Antibody Fv variants against L-dopachrome isomerase

An aspartate on a helix marked this site on L-dopachrome isomerase from Streptophytina, with the first and third heavy-chain loops of the starting Fv converging on it. Structures and outcomes alike were computed, and nothing was measured in an assay.

Target sequence: MPTLNLFTNIPVDAVTTSDILKDATKALSKIIGKPESYVMVVMHGGVPIVFAGTEAPAAFAEVISIGGLGQSVNAKLSSTIADILQTKLSIDSSRFYIKFFDSPRPFFGFNGTTF

Starting design: VH: EVQLVQSGAEVKKPGSSVKVSCKASGGSSISKVFSWVRQAPGQGLEWMGGIIVVIGSANYAQKFQGRVTITADESTSTAYMELSSLRSEDTAVYYCARLNRGPGGPNFYSWGQGTLVTVSS VL: NFMLTQPHSVSESPGKTVTISCTRSSGGIEIFGVYWYQQRPGSAPTTVIYRSTERASGVPDRFSGSIDSSSNSASLTISGLKTEDEADYYCQSSDPEKASRVFGGGTKLTVL

Predicted starting complex, target first:
Amino acid sequence: MPTLNLFTNIPVDAVTTSDILKDATKALSKIIGKPESYVMVVMHGGVPIVFAGTEAPAAFAEVISIGGLGQSVNAKLSSTIADILQTKLSIDSSRFYIKFFDSPRPFFGFNGTTF
Amino acid sequence: EVQLVQSGAEVKKPGSSVKVSCKASGGSSISKVFSWVRQAPGQGLEWMGGIIVVIGSANYAQKFQGRVTITADESTSTAYMELSSLRSEDTAVYYCARLNRGPGGPNFYSWGQGTLVTVSS
Amino acid sequence: NFMLTQPHSVSESPGKTVTISCTRSSGGIEIFGVYWYQQRPGSAPTTVIYRSTERASGVPDRFSGSIDSSSNSASLTISGLKTEDEADYYCQSSDPEKASRVFGGGTKLTVL
Repeated sequence: MPTLNLFTNIPVDAVTTSDILKDATKALSKIIGKPESYVMVVMHGGVPIVFAGTEAPAAFAEVISIGGLGQSVNAKLSSTIADILQTKLSIDSSRFYIKFFDSPRPFFGFNGTTF
Repeated sequence: EVQLVQSGAEVKKPGSSVKVSCKASGGSSISKVFSWVRQAPGQGLEWMGGIIVVIGSANYAQKFQGRVTITADESTSTAYMELSSLRSEDTAVYYCARLNRGPGGPNFYSWGQGTLVTVSS
Repeated sequence: NFMLTQPHSVSESPGKTVTISCTRSSGGIEIFGVYWYQQRPGSAPTTVIYRSTERASGVPDRFSGSIDSSSNSASLTISGLKTEDEADYYCQSSDPEKASRVFGGGTKLTVL
């Protein structure tokens, strides 16, 4: 149930998208400590973004999880997702925002019901 | 500040392999991205590849695809570069570099001291 | 898939100003940014400029980086030139399609 929703103004081709989805899946699973079979990563490339008055490469992300979040985990996720974005898309970490959301089980739906 | 210490110089025969290590020490909240760059005698810098240590995700320059393997050990903060099927033109100094990133800090690479690999018949 | 082109060498007298260019063959240089490295003989490179214009820690303010979008180039400018500035200078930028790095060919700066 760890979910990453990722937006960038960089257009991303199919091969690079696949690499990012794979790397991000590993990062969420390893750092949050949940199986990859429960991980979802959503990628939105080529989305208009302005940050600090400029359209230079930038990104925004949201991480949603039922538990497993906290100061240490969130710092490691922030750093690791920034590394993926810089490596794969050349987006500087100073132009990347990430927000973390801890979800109660009843507020997260799956398989036609909640957790 | 992070320091990068590489393994010692090596002399190799054509057709063999070499594995160079790069250990990071110091720093607390820094990026775990390593890059490998080589420099043949009298030549410029040439990027070989890099790795995101936390997830073990490596990328390689096309020229080295199939001959280079980059790995890392997060627990020891060490990256490794292995180059196989060595030829005389692989004689070079091999550098590791690590991206520094801290809260509110600069976002630039620090370099290891270099490892001379000599390939001679 | 792109190239960074630098002059092979530049020279200038102490106290003067020198500019080293770095031209990107495709893709906007201001979008992907540029790093500049200094390498003295027998030494590892050190970062001088990151994110096109930012000085690395400990780098004198007589070093500056700039971008010219119209020529798709970056420049490293060294004012008040000193003999200790004699080194090779490399620019570097990124290829996001291949998750790779590209270096320019390097520029040998001679201080006469």

Numbering ran sequentially along each chain, without an antibody scheme. The aspartate, target D83, made hydrogen bonds with heavy-chain S31 and K32 and a salt bridge with heavy-chain R101. Heavy-chain I52, V54 and I55 lay against the target's helices, while light-chain R51 paired with target D92 in a loop.

Variant 1 changed light-chain E to K at position 54. In comparison to the starting design, it showed essentially no change in predicted affinity. Neither side chain kept a contact with the target, which probably explained why reversing this CDR-L2 charge mattered so little. E54 stayed.

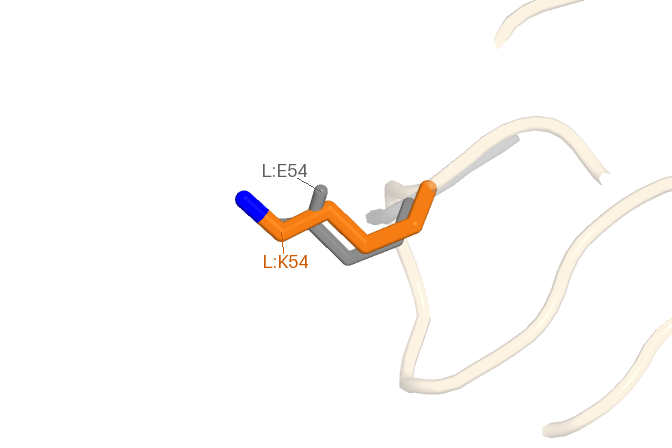
Light-chain E to K at position 54, old side chain gray and new orange, with no target residue (blue in the close-ups) near enough to draw. Each close-up shows one of several predicted models, with close polar atoms joined by dashes; the description keeps to bonds found in a majority of the models.

Under variant 2, heavy-chain I to R at position 55, interaction with the target was predicted to be strongly disfavoured. In CDR-H2, I55 had rested against target D23, K26, A27 and I84. The variant could not be placed reliably, so its contacts were unknown. A long, charged side chain plausibly fitted poorly beside nonpolar A27 and I84, and I55 was retained.

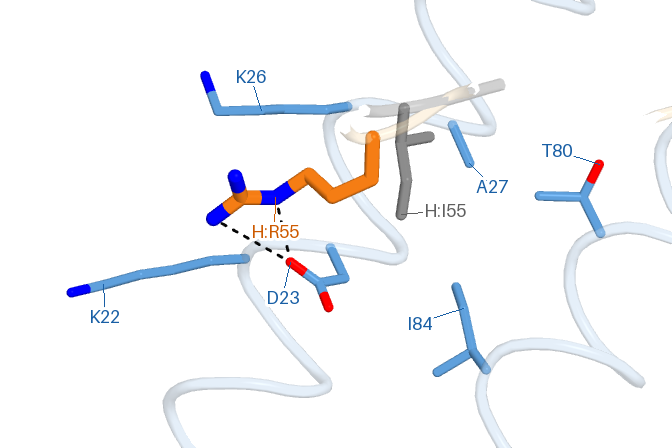
Heavy-chain I to R at position 55, with target D23, K26, A27 and I84.

Variant 3 changed light-chain F to Y at position 32. Judged against the starting design, it conferred no clear change in modelled binding. Both CDR-L1 rings only grazed target S90, so the hydroxyl seemed to add little. A backbone hydrogen bond appeared between light-chain P96 and target T16 without evident benefit, and the substitution was dropped.

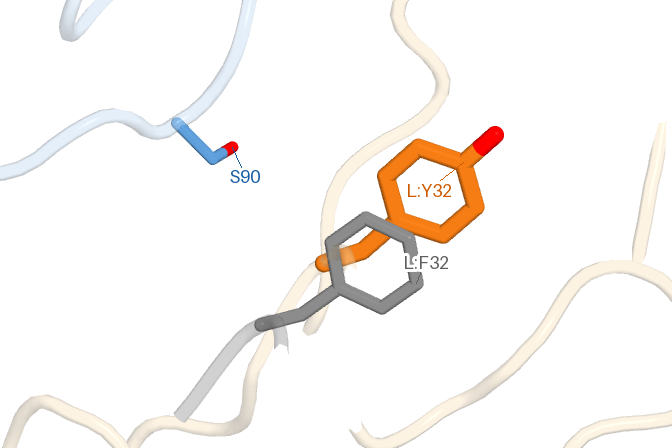
Light-chain F to Y at position 32, with target S90.

Variant 4 combined heavy-chain I to D at position 55 with light-chain F to L at position 32. It appeared to impair predicted binding severely and was discarded. No dependable pose showed what replaced the helix packing of I55 or the glancing contact of F32 with target S90. Both charges had now fared badly at position 55, suggesting a need for nonpolar packing, although the leucine could have contributed here.

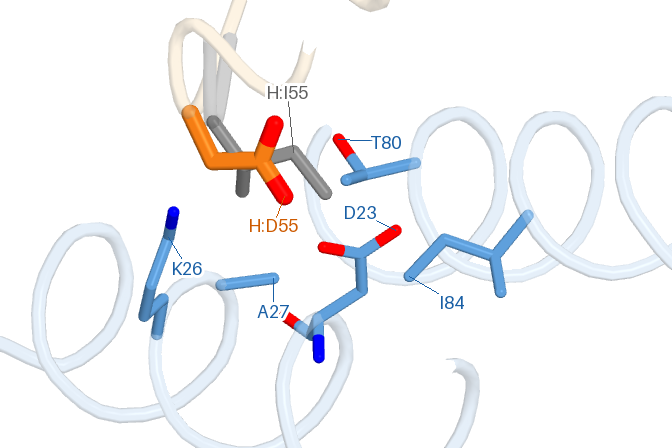
Heavy-chain I to D at position 55, with target D23, K26, A27 and I84.

Binding was evaluated for variant 5, heavy-chain I to N at position 30, which helped greatly in the prediction. In CDR-H1, I30 had scarcely reached target S79, whereas N30 settled against it. A polar amide probably suited that serine better than a branched hydrocarbon did. Although heavy-chain N59 lost its hydrogen bond to target K88, this became the best design so far.

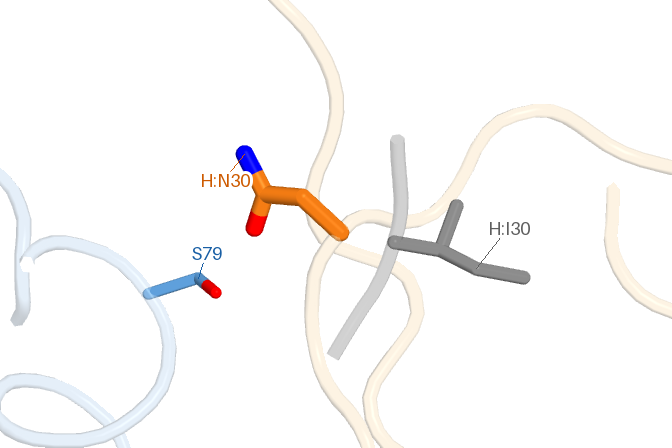
Heavy-chain I to N at position 30, with target S79.

Variant 6 carried heavy-chain V to N at position 33 and light-chain F to L at position 32. Relative to the best design so far, computed affinity was sharply lowered. N33 kept the valine's packing against target D83 and added hydrogen bonds to the D83 backbone and target T87. L32 brushed target S90, where F32 had by then lacked a lasting contact. However, heavy-chain N30 lost its packing against target S79, and heavy-chain R101 lost a hydrogen bond to that residue's backbone. These losses may have outweighed the new bonds, but neither substitution could be blamed alone. Both were dropped.

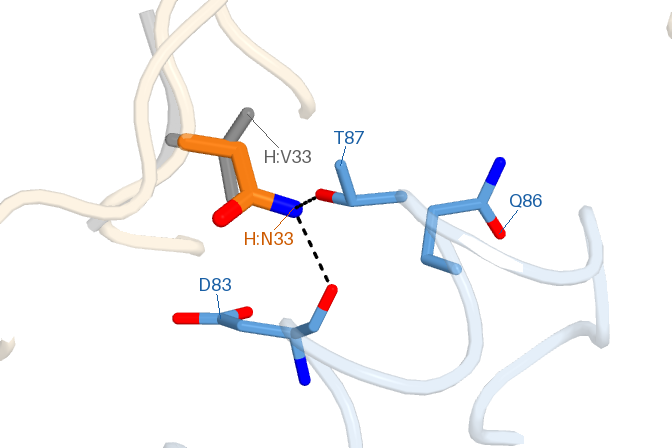
Heavy-chain V to N at position 33, with target D83, Q86 and T87.

Variant 7 changed light-chain G to P at position 33 and light-chain E to R at position 97. In comparison to the best design so far, it showed a gain in predicted affinity. P33 lightly met target S90, where glycine had made no regular contact, and neighbouring light-chain F32 now leaned on target I10 and S90. In CDR-L3, R97 only skimmed target D13 and T16, as E97 had. Proline may have steadied CDR-L1, and arginine may have relieved repulsion from D13, but their effects were not separated. Both were carried forward.

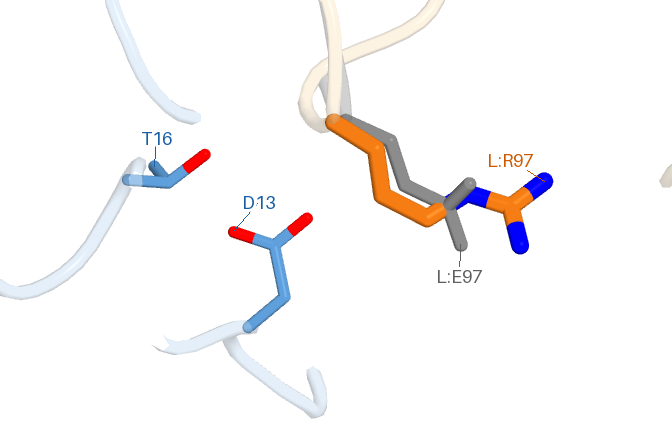
Light-chain E to R at position 97, with target D13 and T16.

Under variant 8, heavy-chain R to M at position 101 with light-chain F to V at position 32, the modelled interaction was heavily disfavoured. From CDR-H3, R101 had formed a salt bridge with target D83, bonded to the target S79 backbone and rested against target S93. Methionine, uncharged and unable to donate a side-chain hydrogen bond, kept only a faint contact with S93. V32 held target S90 but not I10. Heavy-chain N30 and light-chain P96 also lost their packing, and new contacts from light-chain D95 and A99 did not compensate. Losing the arginine was a likely cause, though not an isolated one, and neither substitution was kept.

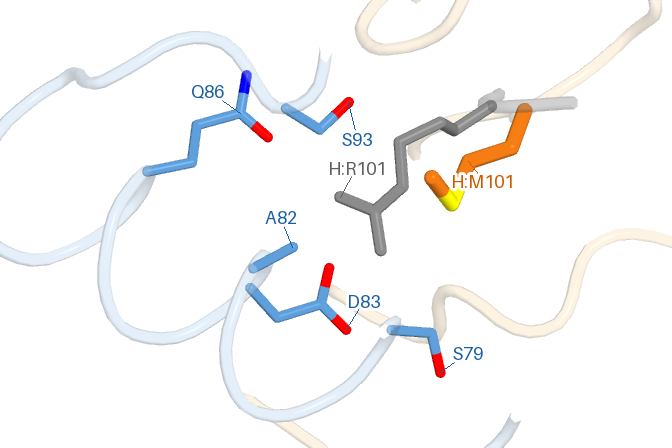
Heavy-chain R to M at position 101, with target S79, D83 and S93.

Variant 9 changed heavy-chain V to I at position 33 and heavy-chain V to T at position 54. Judged against the best design so far, the pair conferred improved predicted binding. I33 extended the valine's packing from target D83 to Q86 and T87. T54 kept the backbone hydrogen bond to target K30 and the packing against target T80, but gave up target I31 and K76. The longer isoleucine perhaps filled space along the helix, while threonine may have suited partly polar surroundings. The credit could not be divided, and both were carried forward.

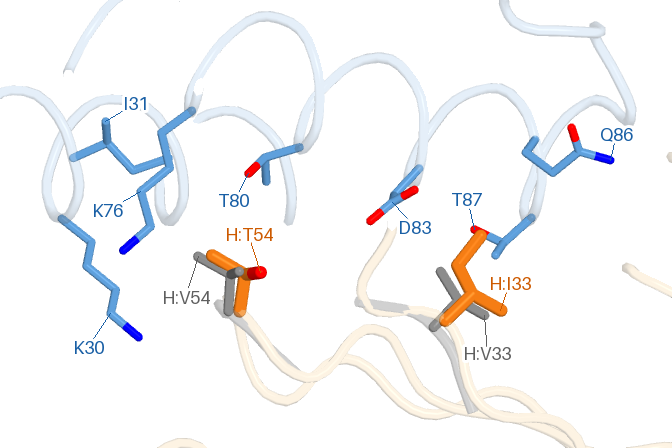
Heavy-chain V to T at position 54 and V to I at position 33, with target K30, T80, D83, Q86 and T87.

Variant 10, light-chain I to Y at position 31 with light-chain A to S at position 99, appeared to have no real effect on computed binding. Y31 added target A56 to the isoleucine's contact with P57. S99 grazed target T87, as alanine had, and also K88. Light-chain F32 meanwhile came away from target I10 and P57, possibly cancelling any gain. Neither substitution was adopted.

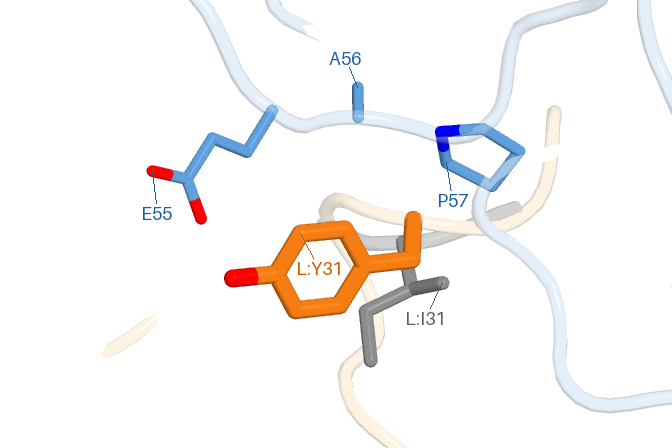
Light-chain I to Y at position 31, with target E55, A56 and P57.

Binding was evaluated for variant 11, light-chain G to R at position 28 with light-chain I to Y at position 31, which neither helped nor hurt appreciably in the prediction. Position 28 had no persistent target contact before or after, and Y31 again covered target A56 and P57. Light-chain R101 gained a hydrogen bond to the target Q86 backbone, while light-chain F32 lost target I10. The pair was set aside.

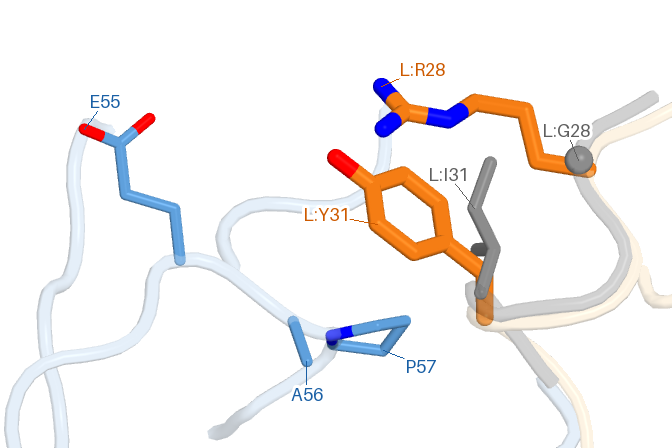
Light-chain I to Y at position 31 and G to R at position 28, with target E55, A56 and P57.

Variant 12 carried heavy-chain Y to W at position 109 and light-chain I to Y at position 31. Relative to the best design so far, expected affinity was about level, and neither was kept. Neither ring at position 109 engaged the target. Y31 again added target A56, and light-chain A99 met target K88. However, light-chain F32 lost target I10 and S90, and light-chain S94 lost its hydrogen bond to S90. Each variant carrying Y31 thus seemed to trade contacts without a net gain.

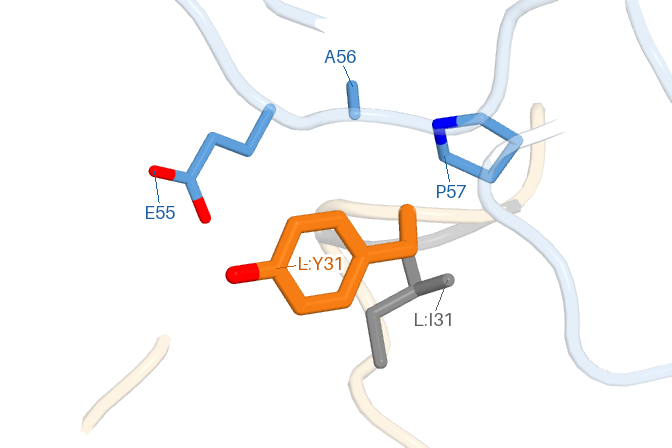
Light-chain I to Y at position 31, beside target E55, A56 and P57.

Variant 13 changed heavy-chain S to T at position 28 and heavy-chain V to A at position 53. In comparison to the best design so far, it showed little change in predicted affinity. Although both positions lay in binding loops, neither held a target contact before or after, which fitted the outcome. Both substitutions were dropped.

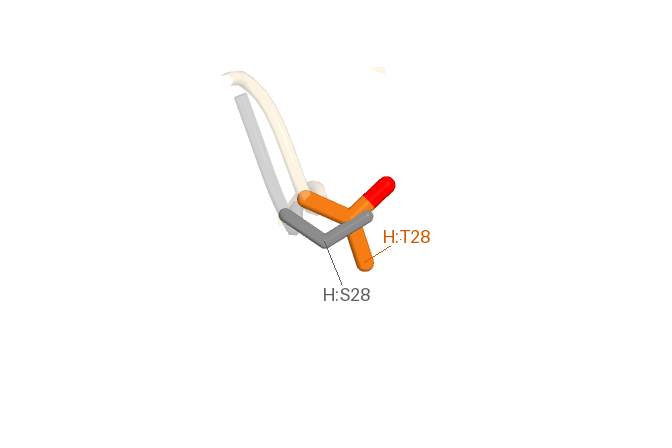
Heavy-chain S to T at position 28, with no target residue near enough to draw.

Under variant 14, heavy-chain I to W at position 52, interaction was predicted to be strongly disfavoured. I52 had nestled against target D83, I84 and T87, whereas the variant gave no trustworthy pose from which to read contacts. The indole was presumably too bulky for that space, and I52 stayed.

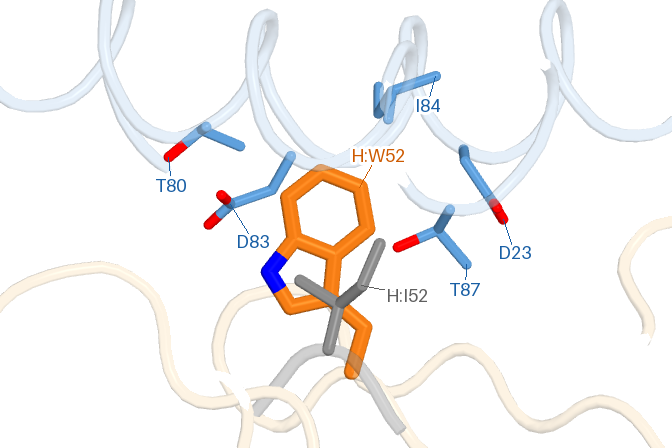
Heavy-chain I to W at position 52, with target D83, I84 and T87.

The best design overall was variant 9, predicted to bind far better than the start. It carried heavy-chain N30, I33 and T54 with light-chain P33 and R97.

Final design: VH: EVQLVQSGAEVKKPGSSVKVSCKASGGSSNSKIFSWVRQAPGQGLEWMGGIIVTIGSANYAQKFQGRVTITADESTSTAYMELSSLRSEDTAVYYCARLNRGPGGPNFYSWGQGTLVTVSS VL: NFMLTQPHSVSESPGKTVTISCTRSSGGIEIFPVYWYQQRPGSAPTTVIYRSTERASGVPDRFSGSIDSSSNSASLTISGLKTEDEADYYCQSSDPRKASRVFGGGTKLTVL

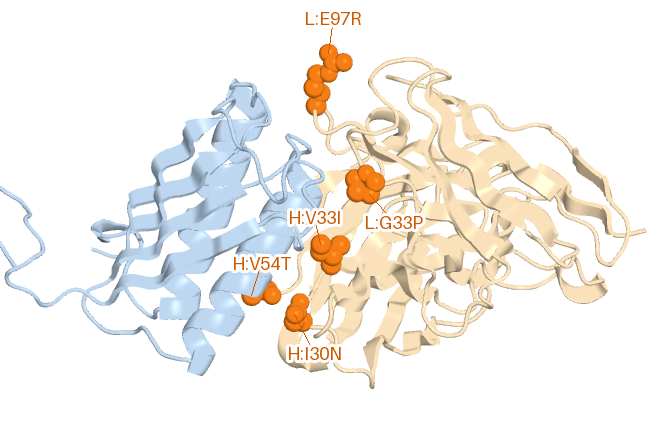
The whole final complex, target pale blue and binder pale orange, with side chains that differ from the start as orange spheres.

The predictions favoured a binder that surrounded target D83, with hydrogen bonds from heavy-chain S31 and K32 and a positive charge from heavy-chain R101. They favoured a small polar side chain at heavy-chain position 30 beside target S79, the only gain traced to a single substitution. Isoleucine suited heavy-chain positions 33, 52 and 55 along the helices, with a compact residue at 54. Salt bridges flanked this core, from heavy-chain E74 to target K30 and K76 and from light-chain R51 to target D92. The preferred light chain kept an aromatic ring at position 32 and carried P33 and R97 together.

The predictions argued against charge at heavy-chain position 55 and great bulk at 52. Less certainly, since these substitutions came in pairs, they disfavoured asparagine at heavy-chain position 33, removal of heavy-chain R101 and a smaller side chain at light-chain position 32. Substitutions out of the target's reach, or new contacts gained at the expense of existing light-chain packing, brought no predicted benefit.